The target was a bacterial DUF1840 domain-containing protein, possibly a single domain of it. Its binding site was a helical surface, which an 83-residue minibinder engaged through two helices and a loop.

Target sequence: MLEPNGRQMLEIIGKGDSASGDKGILLPAEMPAAITALNVAVALDEQTRRDAQEREDASPRAEGISLRQRAAPFIDMLKRCHHADKEIVWGV

Starting binder sequence: SGKFKKLGGKNALFGELMEEAEDTAKEGLKSAKEKEDKEAFKSIIKNVEFAIEIFSGIDVLDKEIVEDFAEDLKKIIEEAKKN

The two are predicted to dock like this:
Amino acid sequence: MLEPNGRQMLEIIGKGDSASGDKGILLPAEMPAAITALNVAVALDEQTRRDAQEREDASPRAEGISLRQRAAPFIDMLKRCHHADKEIVWGV
Amino acid sequence: SGKFKKLGGKNALFGELMEEAEDTAKEGLKSAKEKEDKEAFKSIIKNVEFAIEIFSGIDVLDKEIVEDFAEDLKKIIEEAKKN
């Protein structure tokens, strides 16, 4: 079973349907688009946090580790696997 | 192209990501042609369609900028389909 963080990363990169089956593959050719999706999601999260802080709305609560921090290891792994031309496989 | 690098305001954050996505697609197309990798063309089409979907969902981006980006990327899709 995928962890909640790993499932979120898969949903961001467009593999949410594959994650529901507990198995999947990300081919090297798909990794640049996956990195783009993750970077966009991080930028949106950071913009949302900045906008809320500027409005001083009930001081938004920190929801723990930011999306940027949670996505960074996955982005780094995608970059390394793309460079090495190695697919990523998950599931049992 | 570089036209998305000169975006200002809230668009600026996403402009560089748009340029990176376009450049990545163009580099992928060039590589697929050099390697004569027919499966890569199919992957490029899927990747570019996904990128259009991603940026089209960003509410803070001006609609005309997203449409211009999507138009540029669709040209890459059409080129990939020729192979």
């Amino acid at each position: 079973m995928l962890e909640p963080n790993g499932r979120q990363m898969l949903e961001i990169i467009g593999k949410g349907d594959s994650a529901s089956g507990d198995k999947g593959i990300l081919l090297p050719a798909e990794m640049p688009a996956a990195i783009t999706a993750l970077n966009v999601a991080v930028a949106l999260d950071e913009q949302t946090r900045r906008d809320a802080q500027e409005r001083e709305d009930a001081s938004p609560r920190a929801e723990g580790i930011s999306l940027r921090q949670r996505a960074a290891p996955f982005i780094d792994m995608l970059k390394r696997c793309h460079h090495a031309d190695k697919e990523i496989v998950w599931g049992v | 192209s570089g036209k998305f690098k000169k975006l200002g305001g809230k668009n600026a954050l996403f402009g560089e990501l748009m340029e990176e996505a376009e450049d990545t697609a163009k580099e992928g197309l060039k590589s697929a042609k050099e390697k004569e990798d027919k499966e890569a063309f199919k992957s490029i089409i899927k990747n570019v369609e996904f990128a259009i979907e991603i940026f089209s969902g960003i509410d803070v981006l001006d609609k005309e900028i997203v449409e211009d980006f999507a138009e540029d990327l669709k040209k890459i899709i059409e080129e990939a389909k020729k192979n």

The site ran from target Ala29 and Pro32, near His82, through a largely nonpolar stretch around Val40 to a polar end at Gln47, Arg50 and Asp51. All structures, and all gains or losses in binding, were computed rather than measured.

## Mutant 1: F14Q, A21L

F14Q and A21L, both in binder helix 1, were predicted to weaken binding greatly. Phe14 had rested on target Ala43 and Leu44, while Ala21 had grazed target Thr36. The mutant could not be placed reliably, perhaps because glutamine suited the nonpolar patch poorly or leucine crowded the interface.

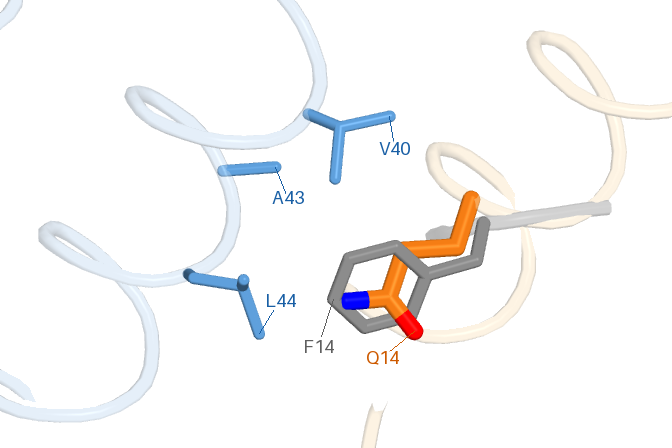
F14Q overlaid on the earlier pose, with the old side chain gray, the new one orange and target Val40, Ala43 and Leu44 blue. Throughout, dashed lines are the polar contacts of just the one model drawn; a bond that most other predictions lack is treated as absent in the text.

## Mutant 2: L17D, A21P, F50L

Combining L17D, A21P and F50L was predicted to be strongly deleterious. Leu17 had contacted target Asn39 and Val40, and Phe50, in binder helix 2, target Ile13 and Ala37. No dependable complex emerged; a buried charge or a proline within helix 1 could have been responsible.

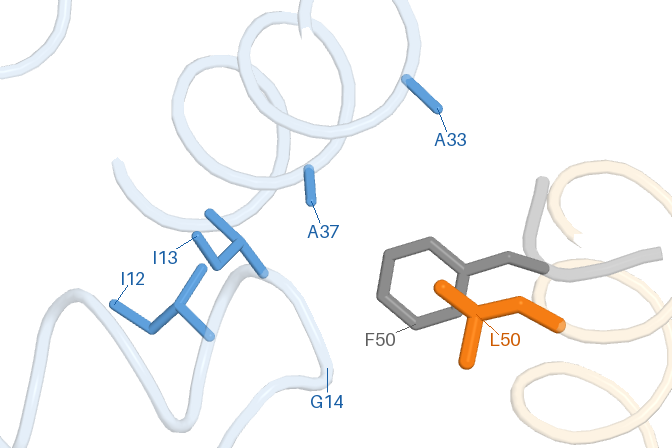
F50L superimposed on the earlier pose, near target Ile13, Ala33 and Ala37.

## Mutant 3: L13F, T24S

The helix 1 mutations L13F and T24S were expected to hurt considerably. Leu13 had lain against target Ala43 and Thr24 against target Pro32, but the mutant's placement was uncertain. Phenylalanine may have been too bulky, or threonine's methyl group may have been needed against the proline ring.

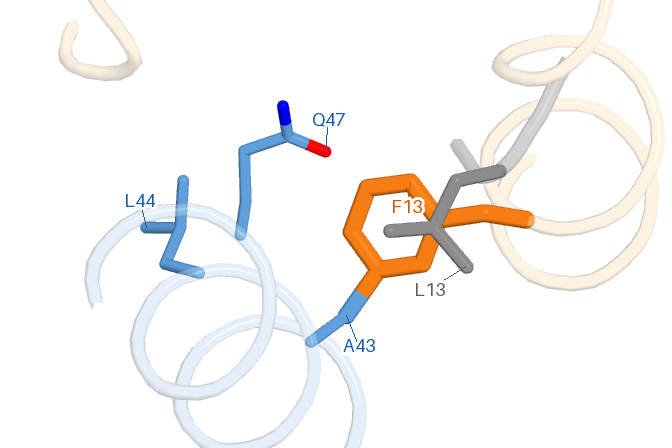
L13F beside target Ala43, Leu44 and Gln47.

## Mutant 4: F14P, F55E

Much weaker binding was predicted for F14P with F55E. Phe55, in helix 2, had covered target Thr36 and Val40, an unlikely home for a carboxylate. Proline removed the Phe14 ring and may also have distorted helix 1. No clear binding mode remained.

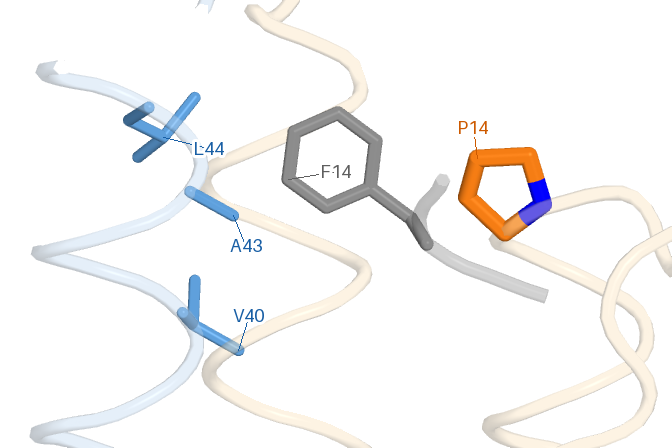
F14P laid over the earlier pose, with target Val40, Ala43 and Leu44.

## Mutant 5: N47L, F50K

N47L and F50K, in helix 2, were predicted to be highly deleterious. Asn47 had contacted target Ala33 and hydrogen-bonded to the backbone of target Ala29. Leucine's side chain could not make that bond, and lysine brought charge toward a nonpolar patch. Either might explain why the binder had no well-defined position.

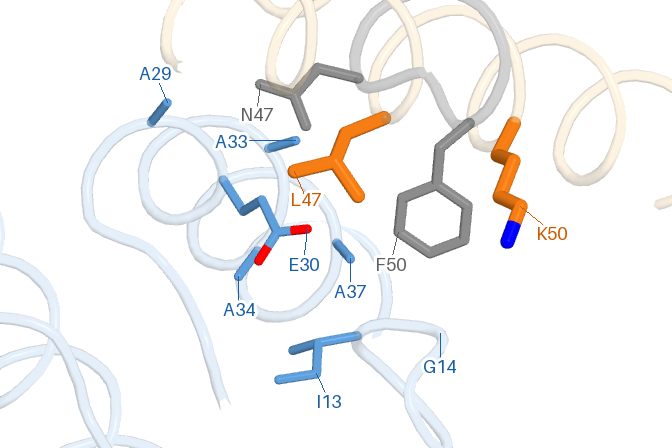
F50K and N47L on the earlier pose, near target Ile13, Ala29, Ala33 and Ala37.

## Mutant 6: F14R, I54D, I58V

Together, F14R, I54D and I58V were predicted to weaken binding sharply. Ile54 in helix 2 had met target Ala37 and Val40, and Ile58 in the loop target Val40 and Leu44. The mutant lacked a reliable pose, plausibly because charged groups replaced hydrophobic contacts on both helices.

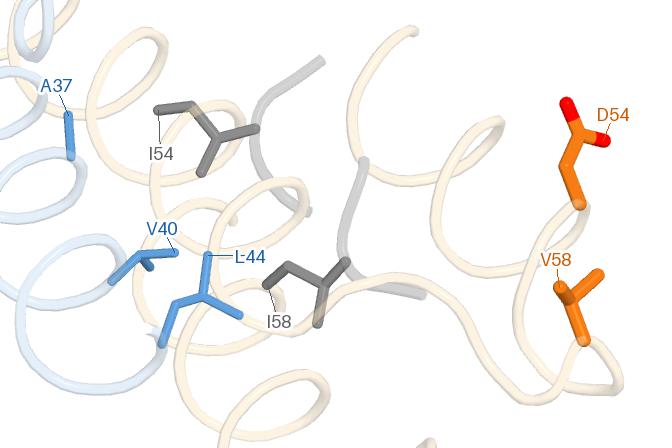
I54D and I58V overlaid on the earlier pose, with target Ala37, Val40 and Leu44.

## Mutant 7: K10P, F14V, L17A

A large loss of binding was predicted for K10P, F14V and L17A. Proline removed the Lys10 salt bridge to target Asp51, and the other mutations shrank side chains that had covered target Asn39, Val40, Ala43 and Leu44. The resulting complex was too uncertain to assign new contacts.

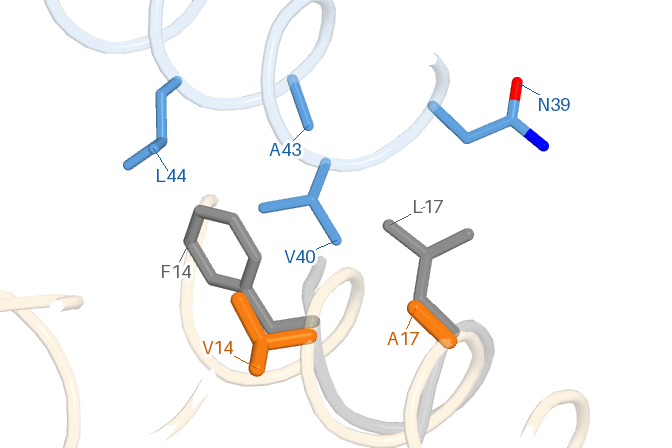
F14V and L17A on the earlier pose, facing target Asn39, Val40, Ala43 and Leu44.

## Mutant 8: L17N, I58D

L17N with I58D was expected to hurt severely. Both original side chains had pressed against target Val40. Their polar replacements would probably have been costly to bury there, and no convincing complex was found.

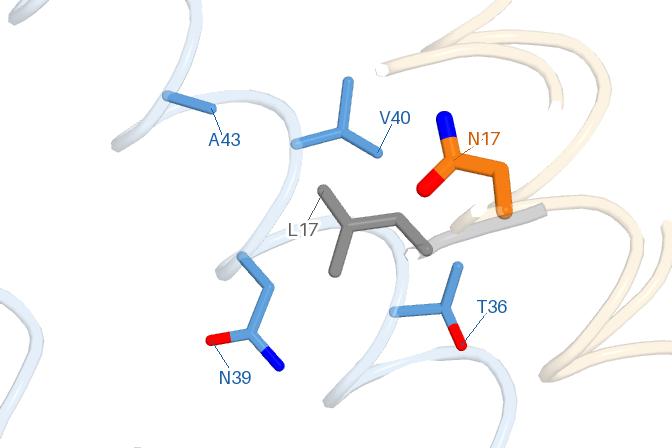
L17N superimposed on the earlier pose, near target Asn39 and Val40.

## Mutant 9: L17N, N47L

Pairing L17N with N47L was predicted to be strongly deleterious. The exchange put an amide where leucine had met target Val40, and a hydrocarbon where asparagine had bonded to the target backbone. The binder's position became uncertain despite an unchanged composition, suggesting that the location of polar groups mattered.

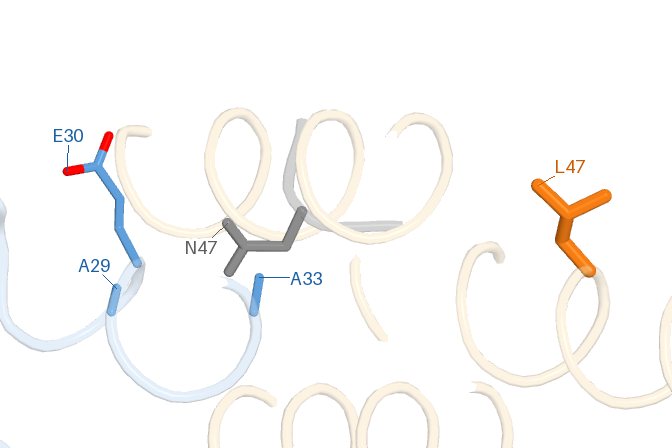
N47L laid over the earlier pose, with target Ala29, Glu30 and Ala33.

## Mutant 10: L13H, F14W

L13H and F14W were predicted to be roughly neutral and were not kept. Leu13 and Phe14 had both contacted target Ala43, whereas the mutant sat differently and neither new ring touched the target consistently. These contacts did not explain why predicted binding was preserved.

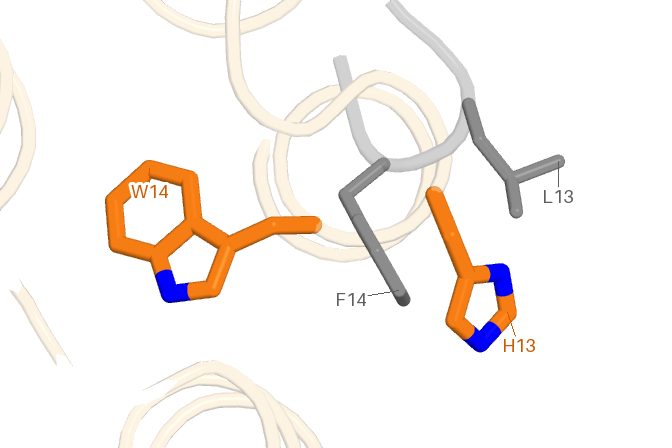
F14W and L13H, with the old binder laid onto the new pose and no target residue close enough to draw.

## Mutant 11: K10V, F50L

K10V plus F50L was predicted to weaken binding substantially. Valine could not pair with target Asp51 as Lys10 had, and leucine replaced the ring against target Ile13 and Ala37. No trustworthy pose resulted, and the two effects could not be separated.

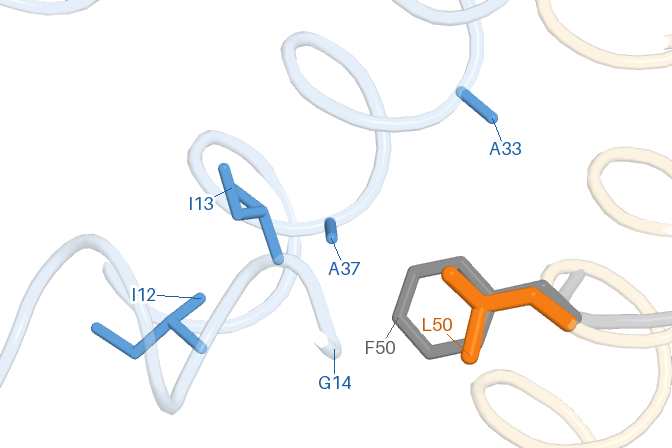
F50L beside target Ile13, Ala33 and Ala37.

## Mutant 12: G28E, S43A

G28E and S43A were predicted to strengthen binding, and this mutant replaced the starting binder as the best design so far. Gly28 in helix 1 had made no stable contact, but Glu28 reached target Pro32. Binder residue 43 only brushed target Ala29 before and after. The added contact may have helped, as may the greater helix propensity of both new residues.

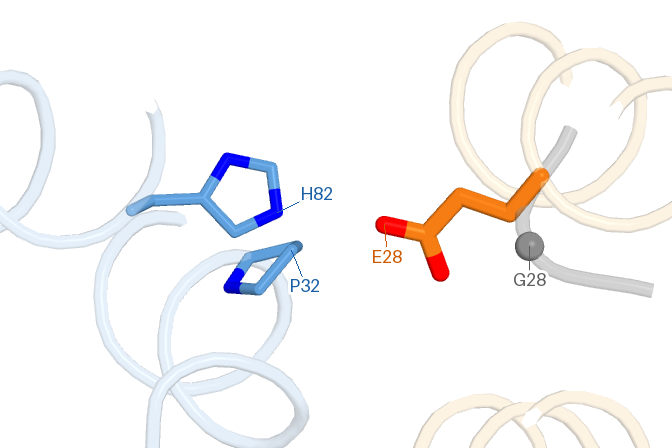
G28E near target Pro32 and His82.

## Mutant 13: K10L, I58F

On this new background, K10L and I58F were expected to hurt greatly. Lys10 had lain along target Gln47 and paired with Asp51, while Ile58 had contacted target Val40. The mutant could not be positioned with confidence, possibly owing to the lost charge or the bulkier loop residue.

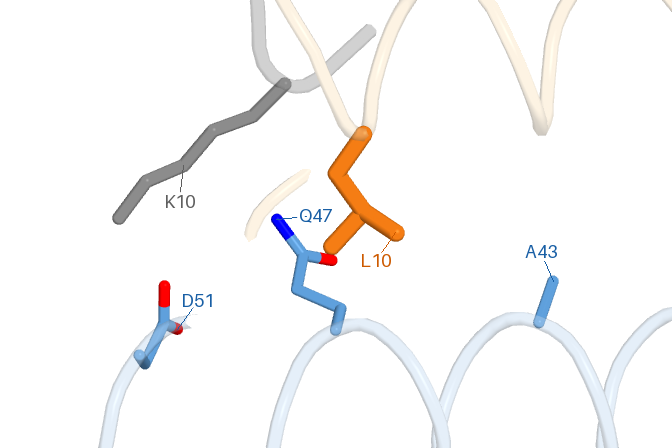
K10L overlaid on the earlier pose, with target Ala43, Gln47 and Asp51.

## Mutant 14: F14E, L17I, F50T

The combination of F14E, L17I and F50T was predicted to be highly deleterious. Glu14 lost the hold of Phe14 on target Ala43 and Leu44. Ile17 kept target Asn39 but lost Val40, and Thr50 kept target Ala33 but lost Ile13 and Ala37. A new hydrogen bond from binder Glu28 to target His82 apparently could not offset the reduced nonpolar packing.

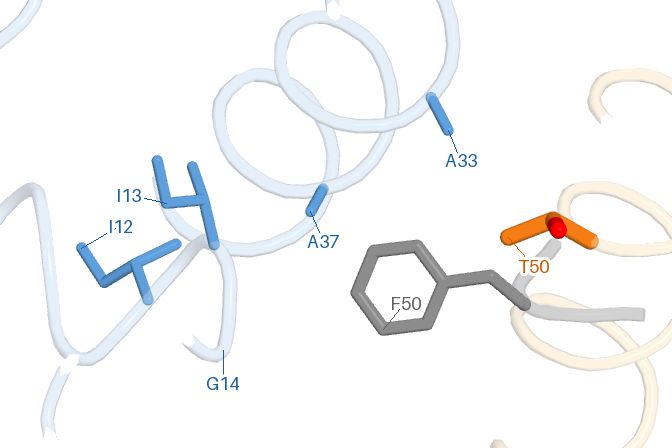
F50T near target Ile13, Ala33 and Ala37.

## Mutant 15: L17V, F50Q, I54L

L17V, F50Q and I54L were predicted to be beneficial, and all were carried forward. Val17 preserved the contacts with target Asn39 and Val40, and Leu54 added target Thr36 to Ala37 and Val40. Gln50 gave up the Phe50 contacts apart from a light touch on target Ala33, so that ring was dispensable here. Binder Leu13 also gained target Glu46 and Arg50. The helices may have settled more favorably, although no single mutation could be credited.

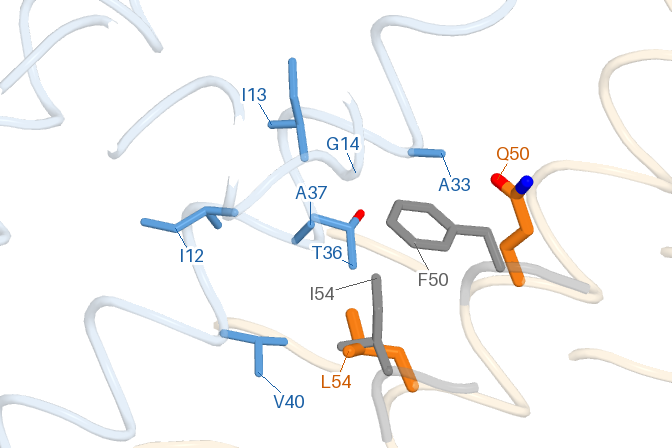
I54L and F50Q with target Ile13, Ala33, Thr36, Ala37 and Val40.

## Mutant 16: Q50E, L54I

Q50E and the reversion L54I were predicted to weaken binding and were not retained. Glu50 engaged target Ala33 more fully than glutamine had, while Ile54 kept target Ala37 and Val40 but lost Thr36. That loss, or a charge against a nonpolar surface, may have accounted for the decline.

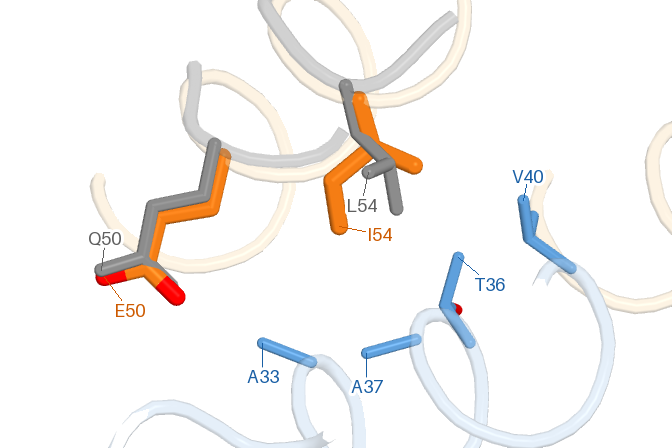
L54I and Q50E beside target Ala33, Thr36, Ala37 and Val40.

## Mutant 17: S31K, A40L

S31K in helix 1 and A40L in helix 2 were expected to help, and both joined the best design so far. Neither position had contacted the target consistently; now Lys31 grazed target His82 and Leu40 grazed target Ala29. Binder Thr24 and Glu28 also regained contact with target Pro32, suggesting better seating at this end of the interface.

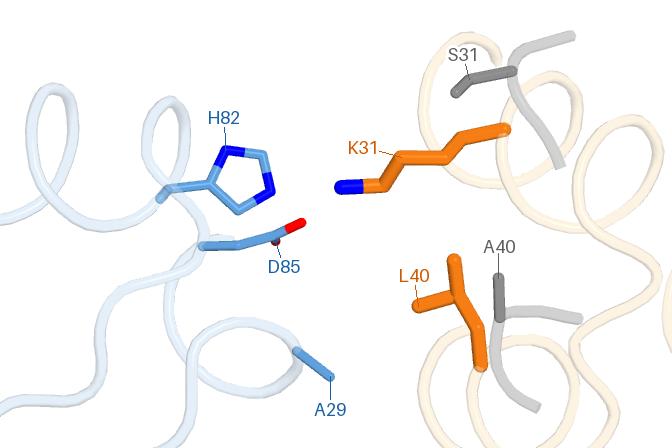
S31K and A40L near target Ala29, His82 and Asp85.

## Mutant 18: L40Y, I58Y

Far weaker binding was predicted for L40Y with I58Y. Binder Tyr40 lay against target Ala29 and Pro32, extending the marginal contact of Leu40. Tyr58 left target Val40 for Leu44, Gln47 and Asp51, and hydrogen-bonded to target Thr48. The pose changed, so the large rings may have gained these contacts at the expense of the overall fit.

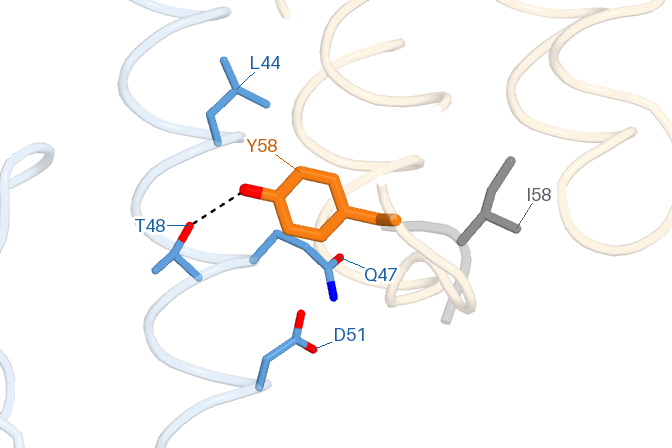
I58Y with target Leu44, Gln47, Thr48 and Asp51, the old binder laid onto the new pose.

## Final design and target preferences

Mutant 17 was the best design overall. It carried L17V, G28E, S31K, A40L, S43A, F50Q and I54L, had a confidently modelled interface, and was predicted to bind far better than the starting binder.

Final binder sequence: SGKFKKLGGKNALFGEVMEEAEDTAKEELKKAKEKEDKELFKAIIKNVEQAIELFSGIDVLDKEIVEDFAEDLKKIIEEAKKN

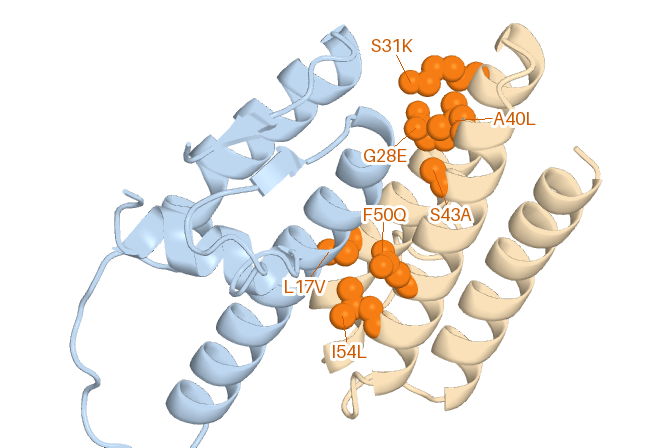
The whole final complex, with the target pale blue, the binder pale orange and side chains that differ from the start as orange spheres.

The predictions favored hydrophobic side chains along the middle of the site: binder Phe14 on target Ala43 and Leu44, Val17 on target Asn39, Leu54 and Phe55 on target Thr36 and Val40, and Ile58 on target Val40. At the polar end, binder Leu13 lay along target Glu46, Gln47 and Arg50, and binder Val60 met target Gln47.

At the other end, they favored polar side chains that could also pack. Binder Thr24 and Glu28 contacted target Pro32, Glu28 hydrogen-bonded to target His82, and binder Asn47 bonded to the backbone of target Ala29. Binder position 50 accommodated a neutral glutamine.

The predictions disfavored mutants with charged or amide residues at binder positions 14, 17, 54, 55 or 58, proline in helix 1, or an aromatic ring at position 58. Those replacing binder Asn47 or Lys10 also fared poorly, although the Lys10 salt bridge was not among the final contacts. Because every mutant combined mutations, these preferences for individual positions remained inferences.